# A nanobody interface with a DUF1904 protein from Rhodobacterales

The surface covered by the nanobody lay on a DUF1904 domain-containing protein from Rhodobacterales. It consisted mainly of a helical stretch, where hydrophobic and charged side chains were intermixed, and a loop forming the target's C-terminal tail.

Target sequence: MYGKILNLKFSNMEEAQLAASFFSENIGLKIAEFKIIGFNVFIGQKGDLNVSIKFENVPAIKNFETKYPEIIKGLRKSLVFKETVFLGVCAYTFEKEAAVTEN

Starting nanobody: QVQLQESGGGLVQAGGSLRLSCAASGSVFNIRLMGWYRQAPGKEREFVATITSGLTPRYADSVKGRFTISRDNAKNTVYLQMNSLKPEDTAVYYCAVIIQGSRPPRRLRLYWGQGTQVTVSS

Modelled complex:
């Protein structure tokens, strides 16, 4: 399991919320295509955004890296932000499986 | 619970056409994406086409110009019109939907159909 973590800094919470929606649409809706096995978006109180993406294998993350520049370029057309990227191998993991919602 | 009902597969001669349908029912509050993937024997499942709730389509290069995806949001149904079929299109075709939860954190859930066989003879 391979992970990509994006840390983005925006000027305010409203911009971070717009970026969260952007990543939901442009990465979250492509989880089957990119063979993504984990996707979380966290919004920080200071206009920070953390996007955590887990991939099944090395071919999956390599394929994603070929597409990522166009994704982030799309965001930069609308918003100004600082970006830092972390890439790594998942050493330990636990996630509680989602329950079926009634609503 | 989400149920996906696929139909429209079958056997067809090369150059022919088929139309696949997939209807989603159950807990389908916010279907963000509907689409089709396929898997030939001994191969990995591959992307064919998707369409957003805003009706924006996207296609794999291998099917552009031959396949058309469409979506009826009122019926929660996605369609794949497959024209100019080739033997290379022979596969099990899977419906896929992404549903977004209404409560934070807005969870994305991916559901798969059971698949429908498409066989294109030469």
């Amino acid at each position: 399991m391979y992970g990509k973590i994006l840390n983005l800094k925006f000027s305010n919470m409203e911009e971070a919320q717009l970026a969260a929606s952007f990543f939901s649409e442009n990465i979250g809706l492509k989880i089957a295509e990119f063979k993504i096995i984990g996707f979380n978006v966290f919004i920080g109180q200071k206009g920070d955004l953390n996007v955590s993406i887990k991939f099944e294998n090395v071919p999956a993350i390599k394929n994603f890296e070929t597409k990522y520049p166009e994704i982030i370029k799309g965001l930069r057309k609308s918003l100004v932000f600082k970006e830092t990227v972390f890439l790594g191998v998942c050493a330990y993991t636990f996630e509680k499986e989602a329950a079926v919602t009634e609503n | 619970q989400v149920q996906l009902q696929e139909s429209g597969g079958g056997l067809v001669q090369a150059g022919g056409s088929l139309r696949l349908s997939c209807a989603a029912s159950g807990s389908v509050f916010n279907i963000r994406l509907m689409g089709w993937y396929r898997q030939a024997p001994g191969k990995e499942r591959e992307f064919v086409a998707t369409i957003t709730s805003g009706l924006t389509p996207r296609y794999a290069d291998s099917v552009k110009g031959r396949f058309t995806i469409s979506r009826d949001n009122a019926k929660n149904t996605v369609y794949l019109q497959m024209n100019s079929l080739k033997p290379e299109d022979t596969a099990v075709y899977y419906c896929a939907v992404i549903i977004q939860g209404s409560r934070p954190p807005r969870r994305l859930r991916l559901y798969w159909g059971q698949g429908t066989q498409v066989t294109v003879s030469s």

Residues were numbered sequentially along each chain, without an antibody numbering scheme. At the outset, binder residues L33, Y37, I98, L108, L110 and W112 covered a patch around target G28, L29, I31 and A32. Binder R32, E44 and R58 formed salt bridges with target E25, K35 and E33, respectively, while binder R107 and R109 met the tail.

All structures and effects came from computing and comparing models, not from measurement. Each variant was built from and judged against the best design so far, termed the reference.

## CDR3 and the charged borders of the helix

The first variant combined R32→T in CDR1 with R109→H in CDR3 and was strongly disfavored by the calculation. In the reference, R32 paired with target E25 and lay against target L29, while R109 hydrogen-bonded to the backbone of target A99. The variant could not be placed reliably on the target, and the cost could not be assigned to either substitution.

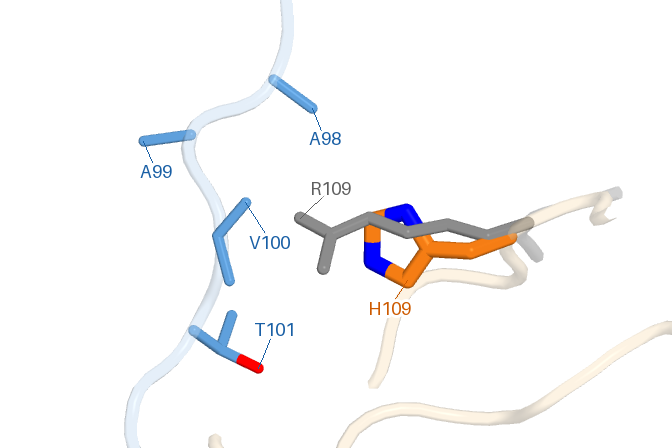
R109→H is shown with the variant overlaid on the reference pose, the old side chain in gray, the new one in orange and target residues A98 to T101 in blue. Throughout, dashed lines are the polar contacts of just the one model drawn; the text follows the consensus of the predictions, so the two can differ.

R109→W alone was predicted to strengthen binding greatly. The backbone hydrogen bond to target A99 gave way to packing against target V100, and F29 of CDR1 gained contacts with target V100, T101 and E102. Binder Y37 lost its hydrogen bond to the backbone of target E33. The broad indole ring probably helped seat the tail against both aromatic residues. This variant became the reference.

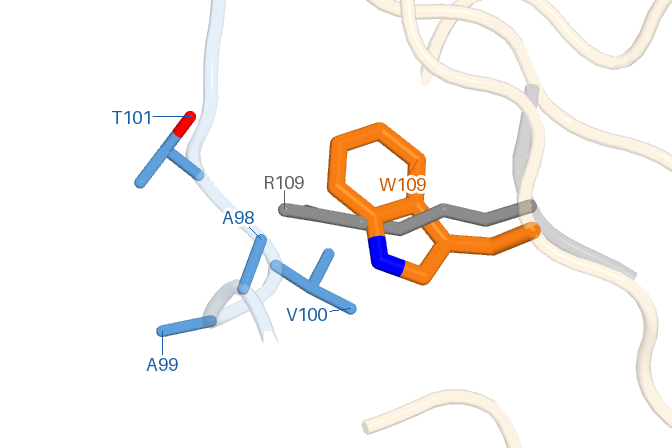
R109→W is shown beside target A98, A99, V100 and T101.

Pairing R58→E in CDR2 with L108→M in CDR3 was favored by the calculation. R58 had formed a salt bridge with target E33 while lying near the like charge of target K30; glutamate reversed this arrangement, pairing with the lysine and lying near the acid. M108 kept the contact with target G28 but not that with target F39, and binder S102 gained a hydrogen bond to target N103. The two contributions could not be separated, and both substitutions were carried forward.

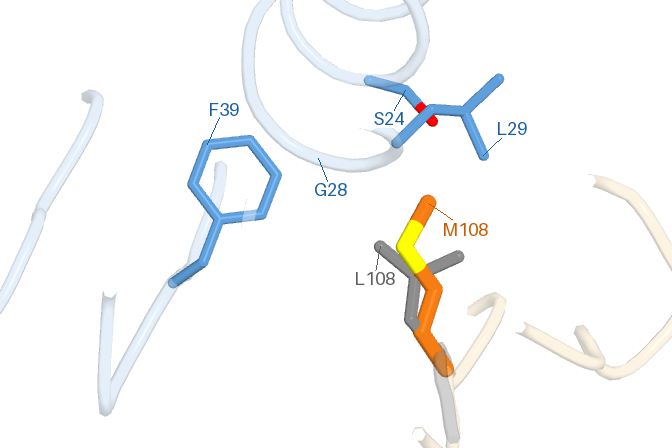
L108→M appears with target S24, G28, L29 and F39.

## The hydrophobic face of the helix

Together, the CDR3 substitutions I98→T and Y111→K were predicted to weaken binding severely. I98 had rested on target L29 and I31, whereas Y111 only grazed target V100. No dependable pose emerged for the variant. Placing a smaller, polar side chain on the hydrophobic patch was a plausible cause, although the lysine may also have contributed.

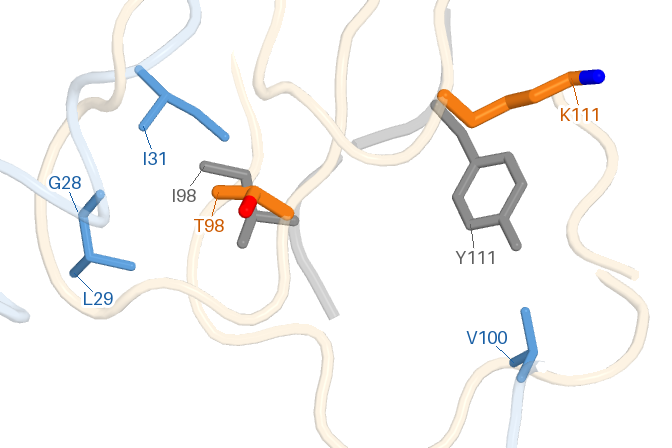
I98→T and Y111→K are overlaid on the reference pose near target G28, L29, I31 and V100.

M108→T was disfavored by the calculation. Methionine had packed against target G28, but threonine only skimmed that residue and target I31. New contacts elsewhere, including a hydrogen bond from binder R106 to target S24, did not compensate. Because glycine has no side chain, covering it probably required the reach of a residue such as methionine or leucine.

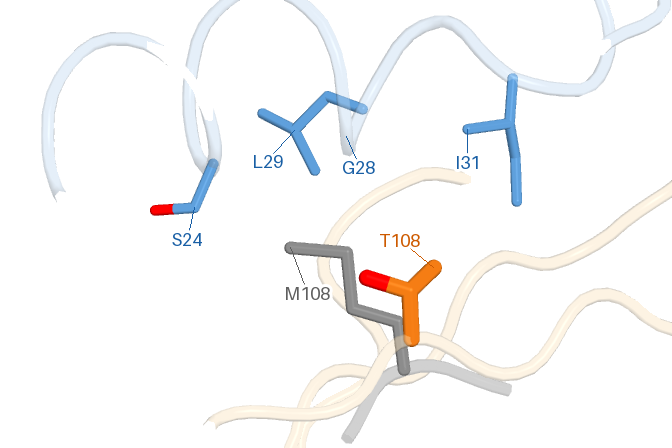
M108→T is shown with target S24, G28, L29 and I31.

For L33→Y in CDR1 combined with I99→L in CDR3, the prediction was much weaker binding. Tyrosine still lay against target L29, as leucine had. Position 99 lost its marginal contact with target V100, and the hydrogen bond from binder S102 to target N103 disappeared. These modest changes did not explain the size of the effect.

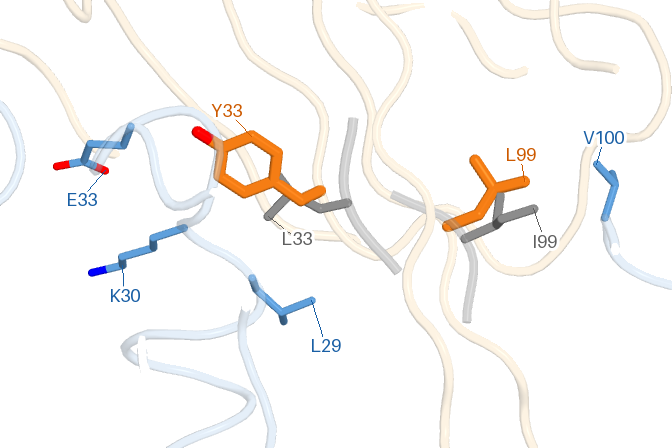
L33→Y and I99→L appear alongside target L29, K30, E33 and V100.

A variant carrying I98→R and Y111→R was heavily disfavored. It had no reliable pose to compare with the reference, in which I98 covered target L29 and I31 and Y111 brushed target V100. Like the earlier threonine, a charged arginine at position 98 probably suited this nonpolar surface poorly. Both variants also altered Y111, however, so the role of I98 remained an inference.

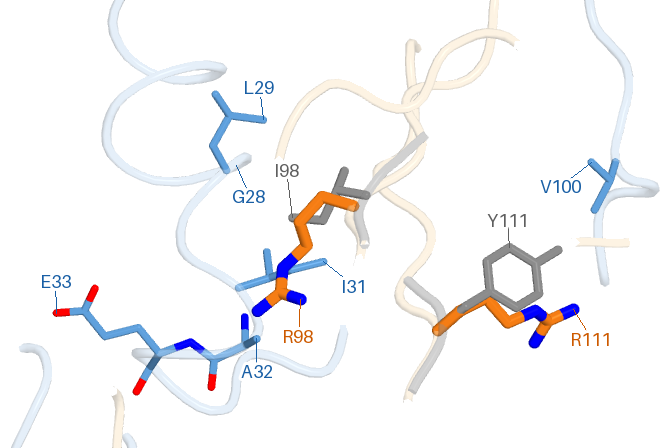
I98→R and Y111→R are superimposed on the reference pose near target G28, L29, I31, A32, E33 and V100.

Introducing R32→L in CDR1 with S102→P in CDR3 was predicted to weaken binding markedly. Leucine preserved the packing against target L29 but could not replace the salt bridge to target E25. Proline, lacking a hydroxyl, gave up the hydrogen bond to target N103 and scarcely met that residue. Binder F29 also lost its packing against the tail, so either part of the interface could have accounted for the result.

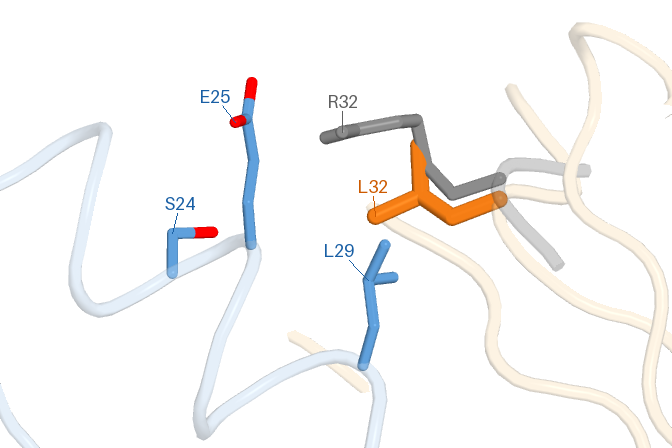
R32→L is shown next to target S24, E25 and L29.

## CDR1 and the target's tail

The single substitution F29→N was disfavored by the calculation. Phenylalanine had spanned target V100, T101 and E102, whereas asparagine made no consistent contact. Binder R107 and W109 also lost their packing against target A98 and A99, respectively. This suggested that the phenyl ring helped hold the tail against CDR3, a role that a small polar amide could not fill.

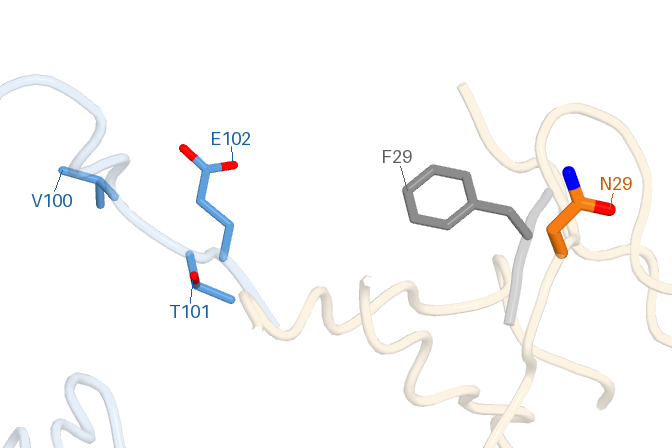
F29→N is shown with target V100, T101 and E102.

When F29→S was combined with G101→S in CDR3, predicted binding weakened sharply. Neither serine engaged the target steadily, so both the phenyl ring's packing and the glycine's light contact with target T101 and E102 were lost. Binder W109 also ceased to pack against target V100. The penalty exceeded that of F29→N, but either serine could have made the difference.

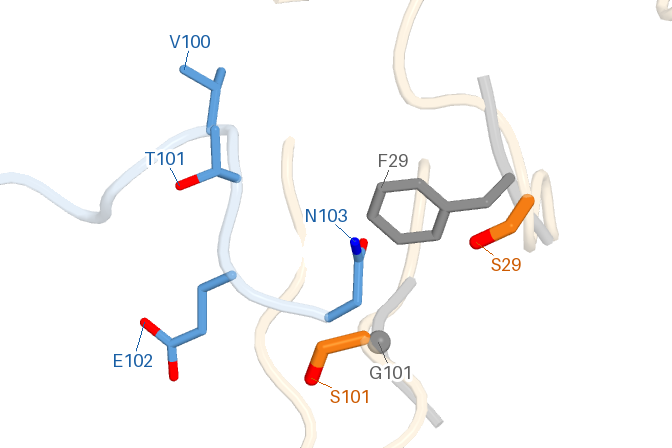
F29→S and G101→S appear beside target V100, T101, E102 and N103.

F29→Q together with Y111→R was strongly disfavored. Neither new side chain maintained its predecessor's contact with the tail, and the nanobody shifted on the target. Binder I98 lost its packing against target I31, as did W109 against target A99. The disturbance thus reached both helix and tail, although it could not be traced to one substitution.

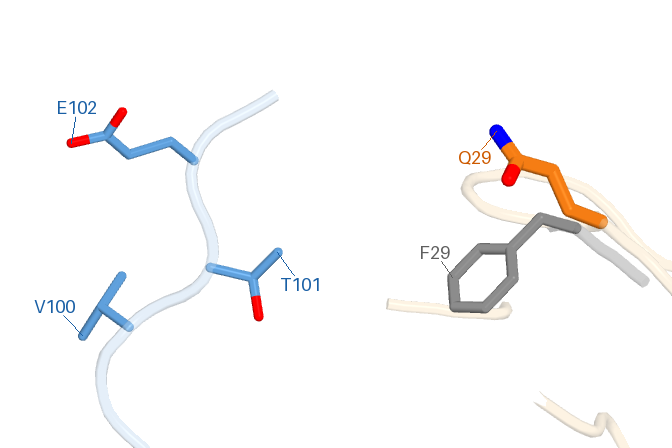
F29→Q is drawn with target V100, T101 and E102.

## Contacts across the helix and tail

L110→R in CDR3 was predicted to weaken binding drastically. Leucine had packed against target I31 and A32, and with arginine in its place no trustworthy pose was obtained. As the only substitution, it could be held responsible. The likely reason was the cost of burying a long, charged side chain against nonpolar residues that offered no countercharge.

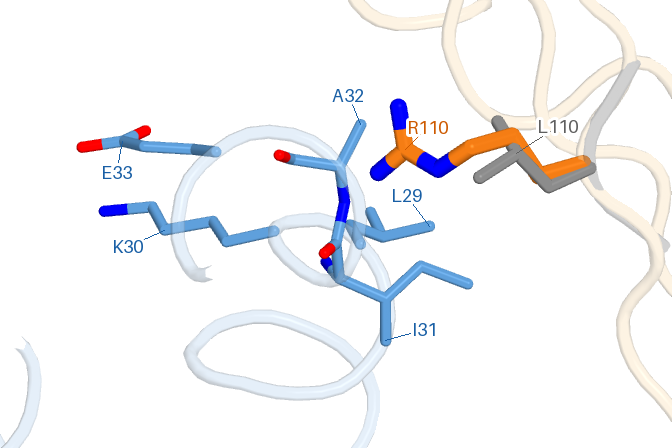
L110→R is overlaid on the reference pose beside target residues L29 to E33.

The combination of F29→V and S102→K was disfavored by the calculation. Valine kept none of the phenyl ring's steady contacts with the tail, and lysine only brushed target N103, to which serine had hydrogen-bonded. Closer packing of binder Y111 against target V100 did not offset these losses. Since valine disengaged just as the polar replacements had, hydrophobicity alone appeared insufficient at position 29.

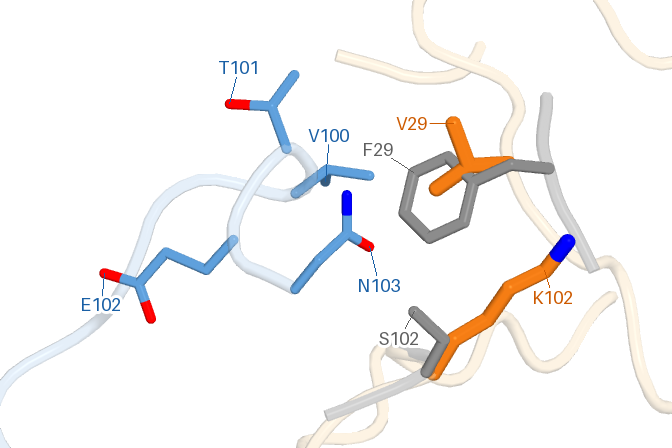
F29→V and S102→K are shown with target V100, T101, E102 and N103.

With E58→L in CDR2, binding was predicted to be far weaker. The salt bridge to target K30 disappeared, and leucine made only glancing contact with target K30 and E33. Binder R45 also lost a backbone hydrogen bond to target K35. Arginine and glutamate had each found an oppositely charged partner here, which suggested that keeping a salt bridge mattered more than relieving the neighboring repulsion.

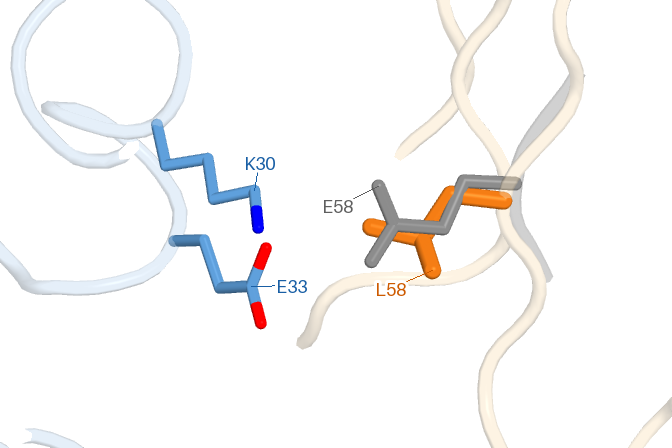
E58→L appears with target K30 and E33.

R103→Y in CDR3 left predicted binding essentially unchanged, and the reference was retained. Both side chains lay against target N103, so this contact did not seem to require a positive charge. The hydrogen bond from binder S102 to target N103 was lost without evident net cost, suggesting that its loss alone did not explain the penalties in other variants.

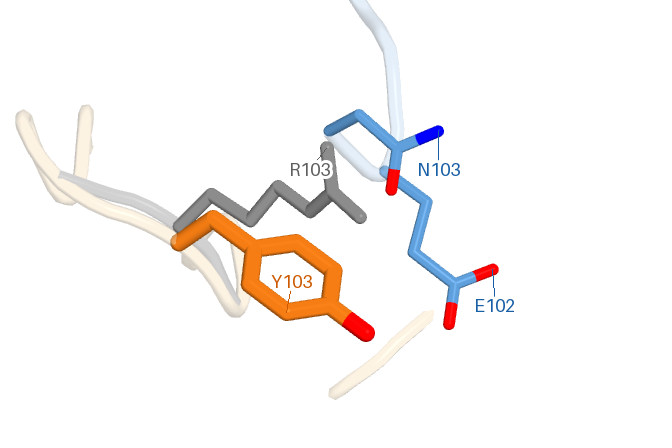
R103→Y is shown beside target E102 and N103.

The reversion W109→R was strongly disfavored by the calculation. Tryptophan had packed against target A99 and V100. Arginine recovered the backbone hydrogen bond to target A99 and added packing and a salt bridge with target E102, yet binder F29 lost its hold on the tail. This mirrored the forward substitution and supported the inference that the two aromatic residues acted together, contributing more than the polar bonds that replaced them.

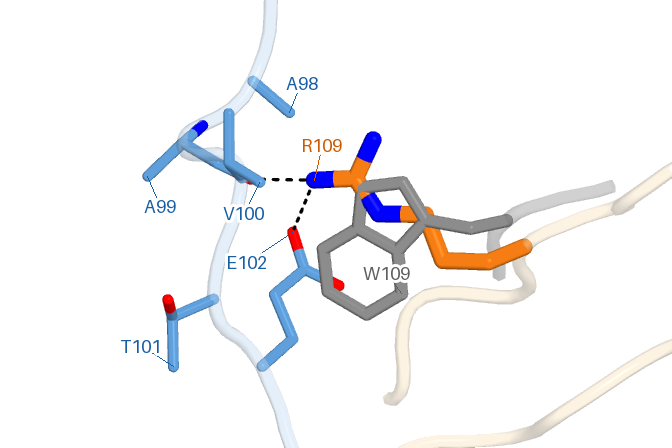
W109→R is drawn with target residues A98 to E102.

Made on its own, L33→Y was predicted to weaken binding greatly. Tyrosine again preserved the packing against target L29. Binder Y37 gained contacts with target E33, while binder R45 and S102 lost hydrogen bonds to target K35 and N103, respectively. The tyrosine was therefore sufficient for a large penalty without I99→L. Its bulk may have disturbed the fit, although the contacts did not establish this.

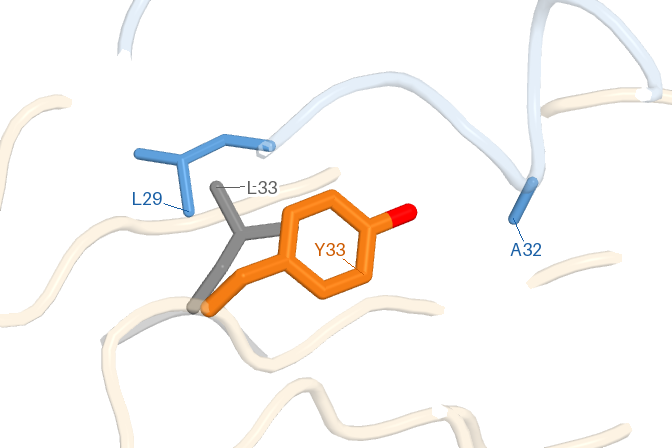
L33→Y is shown near target L29 and A32.

## The interface as a whole

The best design carried R58→E, L108→M and R109→W. It had a confidently modelled interface and was predicted to bind much more strongly than the starting nanobody.

Final sequence: QVQLQESGGGLVQAGGSLRLSCAASGSVFNIRLMGWYRQAPGKEREFVATITSGLTPEYADSVKGRFTISRDNAKNTVYLQMNSLKPEDTAVYYCAVIIQGSRPPRRMWLYWGQGTQVTVSS

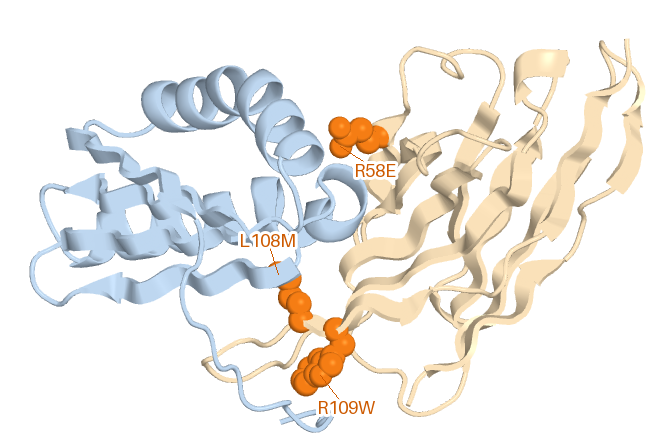
The whole final complex is shown with the target in pale blue, the binder in pale orange and the side chains that differ from the start as orange spheres.

At the target's tail, the predictions favored aromatic side chains at binder positions 29 and 109, packed around target V100. Tryptophan at 109 gave the clearest gain, and every smaller replacement for F29 lost contact. On the helix, they favored aliphatic residues: leucine at binder positions 33 and 110, a long nonpolar side chain at 108 over target G28 and, on less direct evidence, isoleucine at 98. Framework residues Y37 and W112 also covered this patch but were never varied.

Around that patch, the favored designs kept charged partners for the target, with binder E58 facing target K30 and binder R32 facing target E25, although R32 was never changed alone. Binder position 103 accepted either arginine or tyrosine. The calculations argued against placing polar or charged side chains on the hydrophobic patch, enlarging position 33 to tyrosine, replacing the charge at 58 with leucine, or trading aromatic packing on the tail for additional polar bonds.